The target is a bacterial sulfurtransferase.

Target sequence: MSDAPIDQNTGLPEDYGFREEDEITPRETKRRLDASDGLVVIDCREDDELQTSKLDQAVHIPLGRLVNEVDDVADDLPSGKDTPTVILCRTGRRSLMAALALRRMGFTDIKSVAGGIDLWARDIDTTLKRY

Starting nanobody, numbered sequentially along its chain: QVQLVETGGGLVQPGGSLRLSCTASGFDLDEFLATWYRQAPGKQRELVAVILFFGKLTNYTDSVRGRFTISRDNTKNMVYLQMNSLKPEDTAVYYCNVEPYDSWGQGTQVTVSS

In silico complex, binder last:
């Protein structure tokens, strides 16, 4: 987890190694949610983590279910594995690996939210508790 | 330099078992996604199994589910594929891949024939 200052142009910590092919910024995620363009945000954290803070717009699917039951998860999405999807966790590490796994399992439009809910709390919604 | 080496392939009769190993060198990996793929002659490479992070999160392609088990050794940079109840259709070169390094090995041949 980075405590570096946030770059005003990107919304990422100055030392963040952003992976453009695999990640989406919190700012771009927020923009797409506000535009109502069909983006689904999956929060892959465990149940107890959501008690501290959560994004109301996100669908909660714990990482184990997301990976182990990917076909059942996809069946619940508006366009199945073609649904524009981003995964969020605490700091982006779990969700990055999950996004890569789901892509290998057939998801065609999937990325991880850089910095997770922690960066979201820093740059998008400062009312969220960080942990 | 990251290197992956697949081992454990061979010739086996239908119904037999093999255990493949993927040994990683040149890095320490705290977090990874490991994938076994296979490629049969004249076919596209297909996913066989994935294992994500700490060894408990796994998934499989339908044709191997219940017969193959992917695992890792937490004390080593090794990933395994235990293949049971092998069928002629499992004949292929098996490859492992490890993220975040996007590294591939040379593959190990598995041949299931009576």
């Amino acid at each position: 987890m980075s405590d570096a200052p946030i770059d005003q142009n990107t919304g990422l910590p100055e030392d963040y190694g952003f992976r453009e092919e695999d990640e989406i910024t919190p700012r771009e995620t927020k923009r797409r949610l506000d535009a109502s363009d069909g983006l689904v945000v999956i929060d892959c954290r465990e149940d107890d983590e959501l008690q501290t803070s959560k994004l109301d717009q996100a669908v909660h699917i714990p990482l184990g279910r997301l990976v182990n039951e990917v076909d059942d998860v996809a069946d619940d999405l508006p366009s199945g594995k073609d649904t524009p999807t981003v995964i969020l966790c605490r700091t982006g590490r779990r969700s990055l690996m999950a996004a890569l796994a789901l892509r290998r399992m057939g998801f065609t439009d999937i990325k991880s939210v850089a910095g997770g809910i922690d960066l979201w709390a820093r740059d998008i919604d400062t009312t969220l508790k960080r942990y | 330099q990251v290197q992956l080496v697949e081992t454990g392939g061979g010739l086996v009769q239908p119904g037999g078992s093999l255990r493949l190993s993927c040994t990683a060198s040149g890095f320490d990996l705290d977090e990874f996604l490991a994938t076994w793929y296979r490629q049969a002659p004249g076919k596209q490479r297909e996913l066989v199994a994935v294992i994500l992070f700490f060894g408990k999160l796994t998934n499989y392609t339908d044709s191997v589910r219940g017969r193959f088990t992917i695992s890792r050794d937490n004390t080593k940079n090794m990933v395994y594929l235990q293949m049971n109840s092998l069928k002629p259709e499992d004949t292929a070169v098996y490859y492992c891949n490890v993220e975040p390094y996007d590294s591939w090995g040379q593959g190990t041949q598995v041949t299931v024939s009576s």

All structures and binding effects here are predicted by computation, and none was measured experimentally.

## Mutant 1: L57I+E99L

L57I+E99L ranks worse than the starting design, which remains the current lead. In the lead, Leu57 in CDR2 rests against target Leu63 and Gly64, while Glu99 in CDR3 touches target Leu100 and forms a salt bridge with Arg104. The mutant cannot be placed reliably on the target. Leucine cannot keep that salt bridge, a plausible cause, although the two substitutions are not separated.

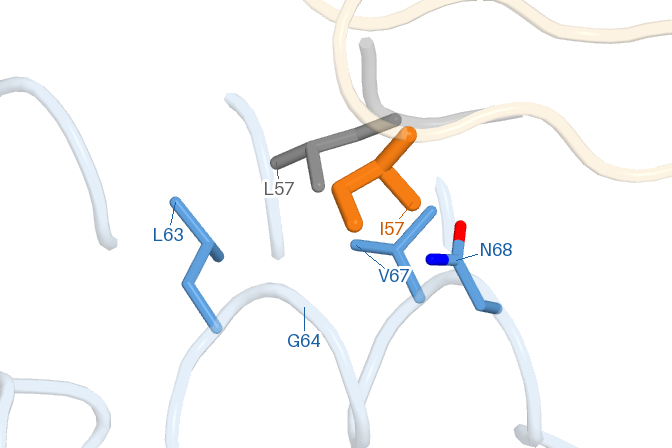
L57I laid onto the earlier pose near target Leu63, Gly64, Val67 and Asn68, with the old side chain gray, the new one orange and target residues blue. Each close-up shows one of several predicted models, with close polar atoms joined by dashes; the text counts only contacts that most of the models share.

## Mutant 2: K56S+L57I

K56S+L57I ranks better and becomes the current lead. Binder position 56 only grazes target Asn68, as either lysine or serine. Ile57 keeps the contacts with target Leu63 and Gly64 and adds Val67, and binder Leu52 now reaches Leu63. Isoleucine may fit this nonpolar helical surface more closely, though either substitution could be responsible. The result also points to E99L as the likelier problem in mutant 1.

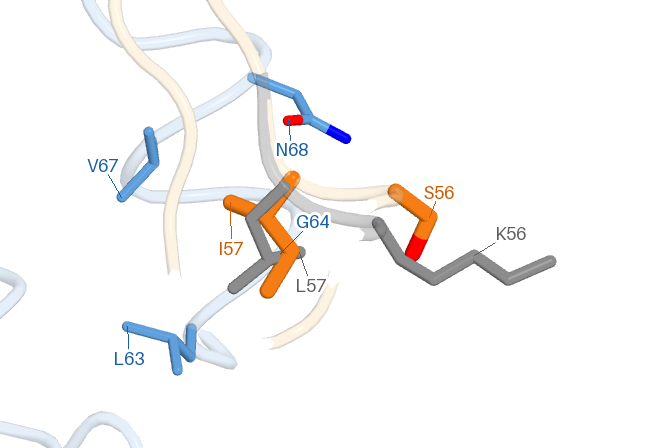
K56S+L57I beside target Leu63, Gly64, Val67 and Asn68.

## Mutant 3: F54D

F54D is predicted to diminish binding and is dropped. Neither side chain at this CDR2 position contacts the target consistently, but nearby binder Leu52 loses its contact with target Leu63. The effect may be indirect, with a charge in place of an aromatic ring unsettling the loop.

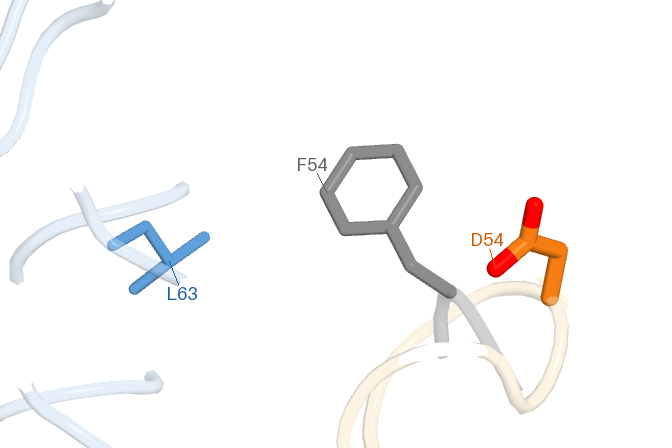
F54D with target Leu63.

## Mutant 4: T58P+D102H

With T58P+D102H the design ranks far worse, and the lead stays. The backbone of binder Thr58 hydrogen-bonds to target Asn68, whereas Asp102 in CDR3 has no stable partner on the target. No dependable complex emerges for the mutant. Proline lacks an amide hydrogen and restricts backbone geometry, so it may disrupt this part of CDR2, but a contribution from D102H cannot be excluded.

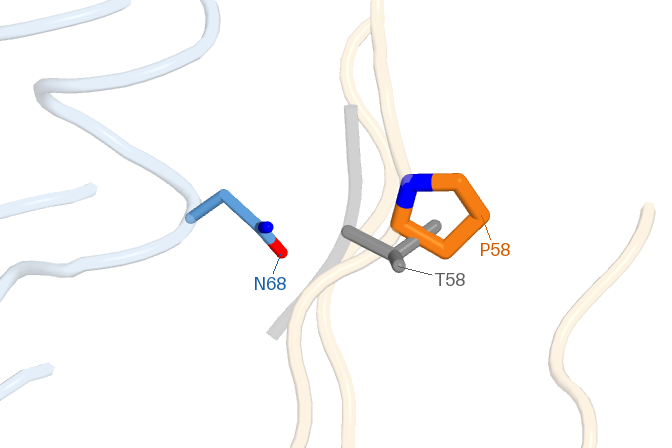
T58P next to target Asn68.

## Mutant 5: F32Y+N97E

F32Y+N97E leaves the ranking essentially unchanged and is not kept. Either aromatic residue at CDR1 position 32 merely brushes target Met97. In CDR3, the hydrogen bond from Asn97 to target Arg104 becomes a salt bridge from Glu97. That arginine already pairs with binder Glu99, so a second carboxylate may add little.

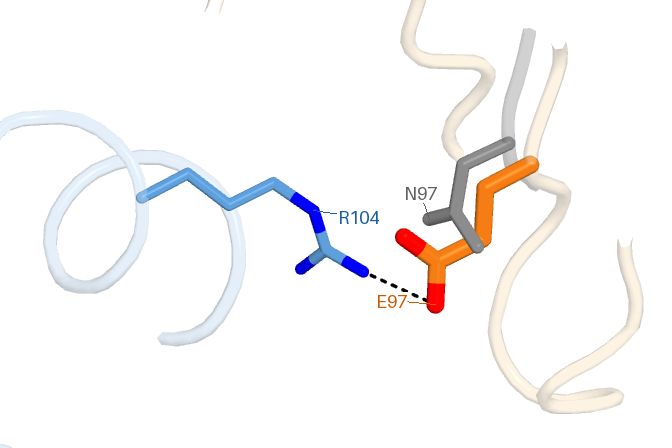
N97E with target Arg104.

## Mutant 6: E31D+S56D

E31D+S56D is predicted to boost binding, and both substitutions carry forward. In CDR1, the shorter Asp31 keeps the salt bridge to target Arg93, though without the packing that Glu31 provides. Binder Asp56 has no lasting contact where Ser56 skims target Asn68, and binder Phe54 gains a contact with target Arg94. Extra negative charge may suit this arginine-rich site, but the contacts do not show which substitution matters.

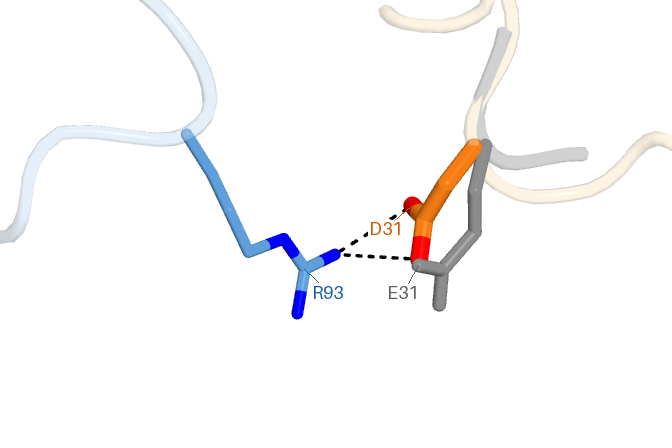
E31D beside target Arg93.

## Mutant 7: F54M

F54M ranks about level with the current lead, so Phe54 stays. The binder's ring now lies against target Leu63 and Arg94, and methionine holds neither contact. These contacts therefore seem dispensable. Together with F54D, the result suggests that nonpolar character matters more here than the ring itself.

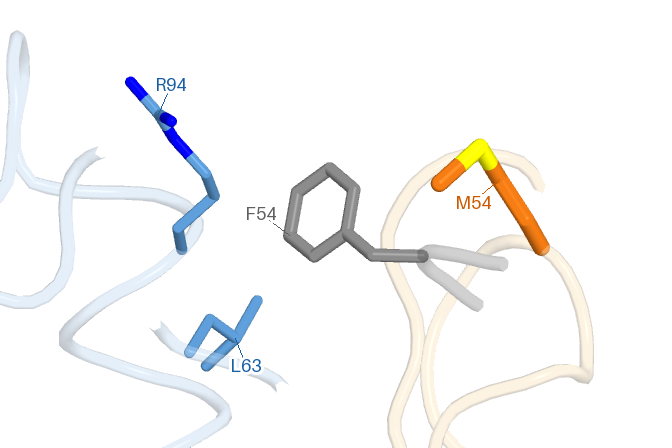
F54M near target Leu63 and Arg94.

## Mutant 8: L33S+F54D

Predicted binding falls sharply with L33S+F54D, and the pair is discarded. In the lead, Leu33 in CDR1 sits against target Leu100, Ala101 and Arg104, and binder Phe54 meets target Leu63 and Arg94. The mutant's position on the target is uncertain. A small polar serine would cover the helical patch poorly, but F54D was already unfavorable alone, so the loss cannot be assigned wholly to L33S.

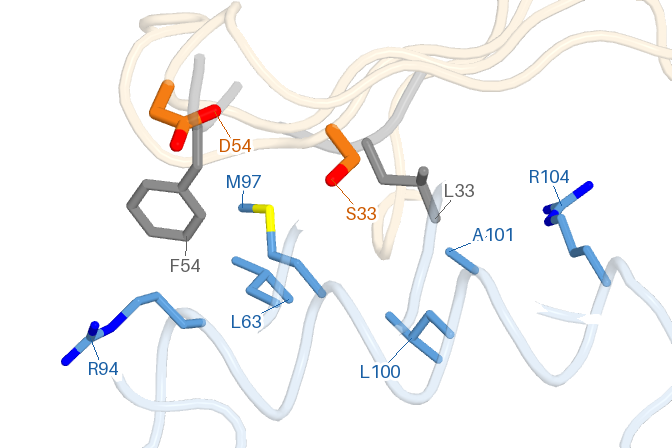
L33S+F54D with target Leu63, Arg94, Met97, Leu100, Ala101 and Arg104.

## Mutant 9: A34M

A34M makes no appreciable difference to the ranking and is not adopted. Neither residue at this CDR1 position engages the target. Elsewhere, binder Thr35 and Asn97 lose hydrogen bonds to target Arg104, and binder Glu99 loses a salt bridge that it makes to target Arg19 in the lead. These polar links appear to count for little.

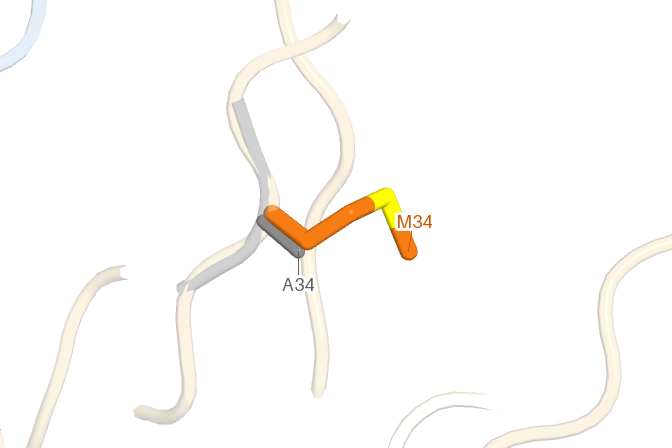
A34M, with no target residue close enough to be drawn.

## Mutant 10: I57W

I57W ranks far worse, leaving the lead in place. Binder Ile57 fits against target Leu63, Gly64 and Val67, but with tryptophan no trustworthy arrangement of the complex is found. A glycine in a target helix lets a partner approach closely, and there is probably too little room here for an indole ring.

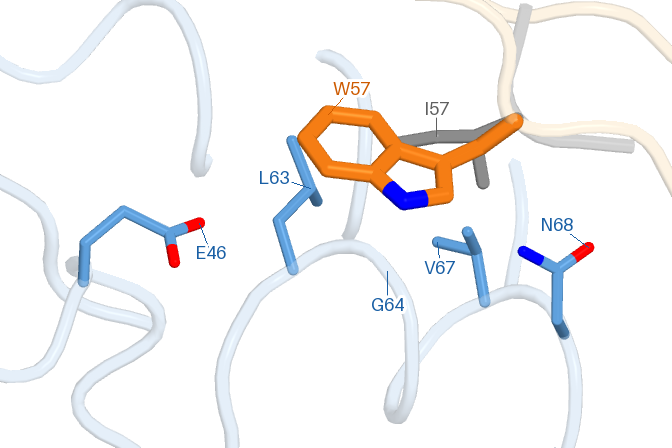
I57W among target Glu46, Leu63, Gly64, Val67 and Asn68.

## Mutant 11: L52V+F53M

The ranking holds roughly steady with L52V+F53M, and neither substitution is retained. In CDR2, Val52 touches target Val67 and Met97 just as Leu52 does, while position 53 makes no regular contact in either form. A smaller aliphatic side chain seems sufficient for this hydrophobic patch.

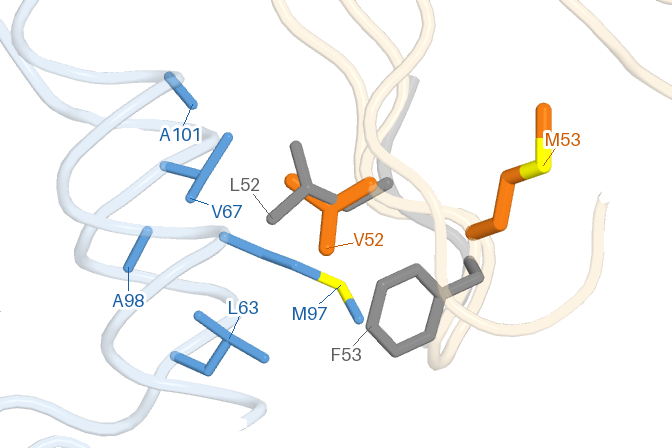
L52V+F53M near target Leu63, Val67, Met97, Ala98 and Ala101.

## Mutant 12: I57G

I57G ranks better and gives the new current lead. Isoleucine's packing against target Leu63, Gly64 and Val67 gives way to faint contacts with Gly64, Val67 and Asn68. Binder Asp30 gains a salt bridge to target Arg93, while the polar links lost in mutant 9 disappear here too. Local packing does not explain the gain. Glycine's small size and backbone freedom may let the nanobody settle more favorably against the helices.

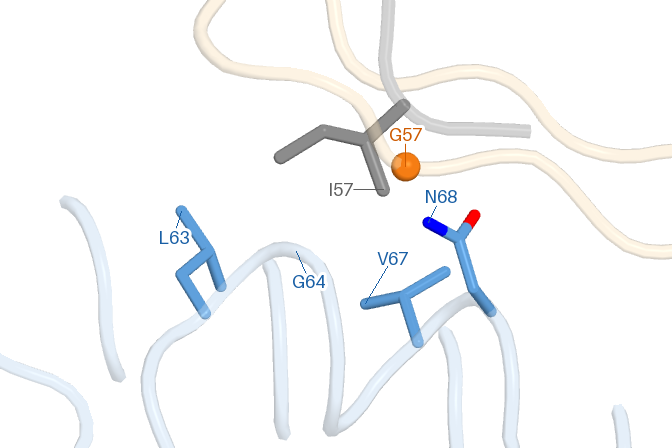
I57G beside target Leu63, Gly64, Val67 and Asn68.

## Mutant 13: G57R

G57R is predicted to diminish binding greatly, so Gly57 stays. Where glycine hardly meets the target, arginine forms a salt bridge with target Asp71, and the nanobody shifts. Binder Leu52 trades target Leu63 for Ala101, and binder Phe53 reaches target Met97. Binder Asp30 and Asp31 both lose their salt bridges to target Arg93. Accommodating the long side chain apparently costs more than its new ion pair returns.

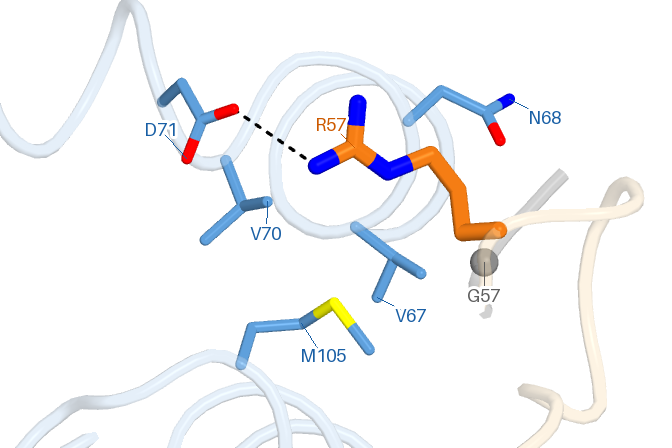
G57R, with the old binder laid onto the new pose, near target Val67, Asn68, Val70, Asp71 and Met105.

## Mutant 14: D56Y+G57S

D56Y+G57S ranks far worse and is set aside. In the current lead, Asp56 makes a backbone hydrogen bond to target Asn68, which Tyr56 lacks. Ser57 contacts target Val67, and binder Leu33 and Thr35 regain contacts with target Arg104, but binder Asp30 loses its salt bridge to target Arg93. Either removing the aspartate or restoring a side chain at position 57 could undo the lead's fit.

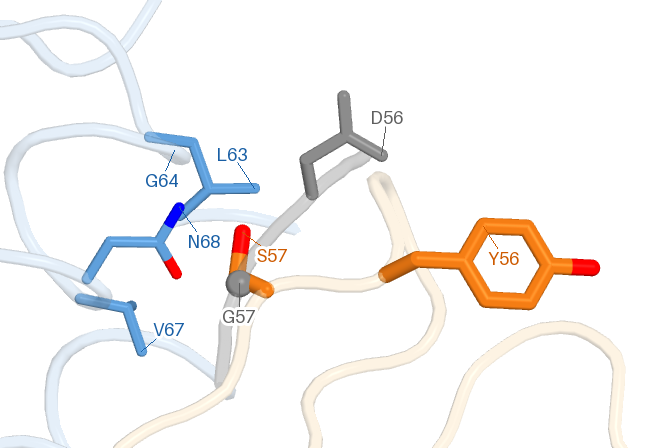
D56Y+G57S with target Leu63, Gly64, Val67 and Asn68.

## Mutant 15: D31Y+T58K

D31Y+T58K is predicted to boost binding and becomes the current lead. Binder Asp31 both touches target Arg93 and pairs with its charge in the preceding lead. Tyr31 gives up that salt bridge and lies against Arg93 and Arg94. Binder Lys58 keeps the backbone hydrogen bond that Thr58 makes to target Asn68. Aromatic rings pack well against arginine, which may explain the gain, but neither substitution is tested alone.

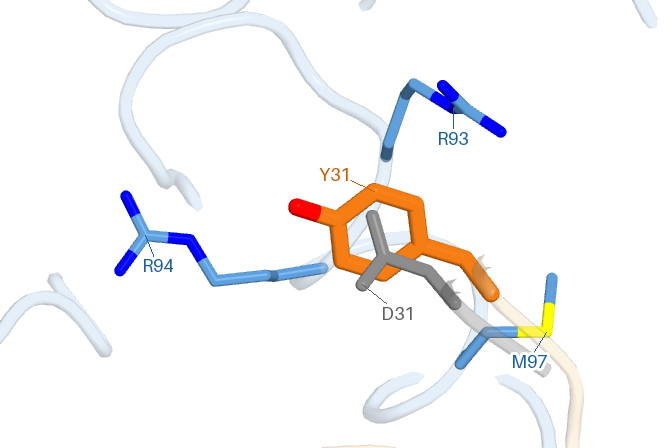
D31Y beside target Arg93, Arg94 and Met97.

## The resulting design

Mutant 15 is the best design overall. It carries E31Y+K56D+L57G+T58K relative to the start, ranks far better than that design, and has a confidently predicted interface.

Final sequence: QVQLVETGGGLVQPGGSLRLSCTASGFDLDYFLATWYRQAPGKQRELVAVILFFGDGKNYTDSVRGRFTISRDNTKNMVYLQMNSLKPEDTAVYYCNVEPYDSWGQGTQVTVSS

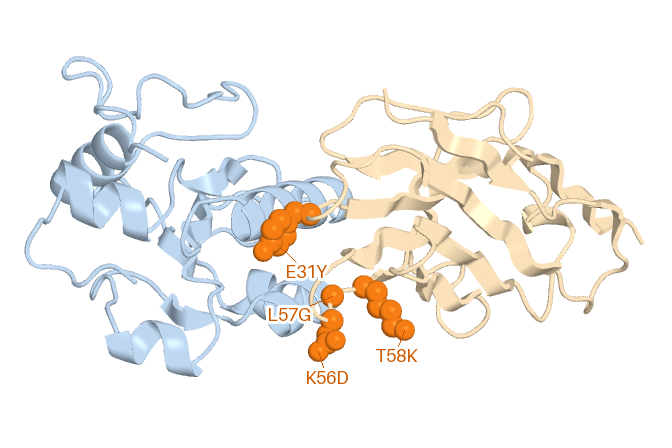
The final complex, with the target pale blue, the binder pale orange and side chains that differ from the start as orange spheres.

## What the target wants from a binder

The predictions favor nonpolar side chains over the target's helices. Binder Leu33 covers target Leu100 and Ala101, Leu52 meets Leu63, Val67 and Met97, and binder Phe54 and Pro100 also reach Met97. Valine at position 52 and methionine at 54 appear tolerated.

Around this patch, target arginines take acidic or aromatic partners. Target Arg104 is held by binder Glu99 and the framework residues Tyr37 and Leu47, and an added acid at 97 shows no evident benefit. Target Arg93 and Arg94 accept tyrosine at binder position 31.

In CDR2, the predictions favor glycine at 57, flanked by Asp56 and Lys58 making backbone hydrogen bonds to target Asn68, with binder Asn59 bonding to the backbone of target Val67 and Asn68. The clearest things to avoid are tryptophan or arginine at 57 and aspartate at 54. Proline at 58, serine at 33, leucine at 99 and the combination of Tyr56 with Ser57 also look unfavorable, though that evidence comes only from paired substitutions.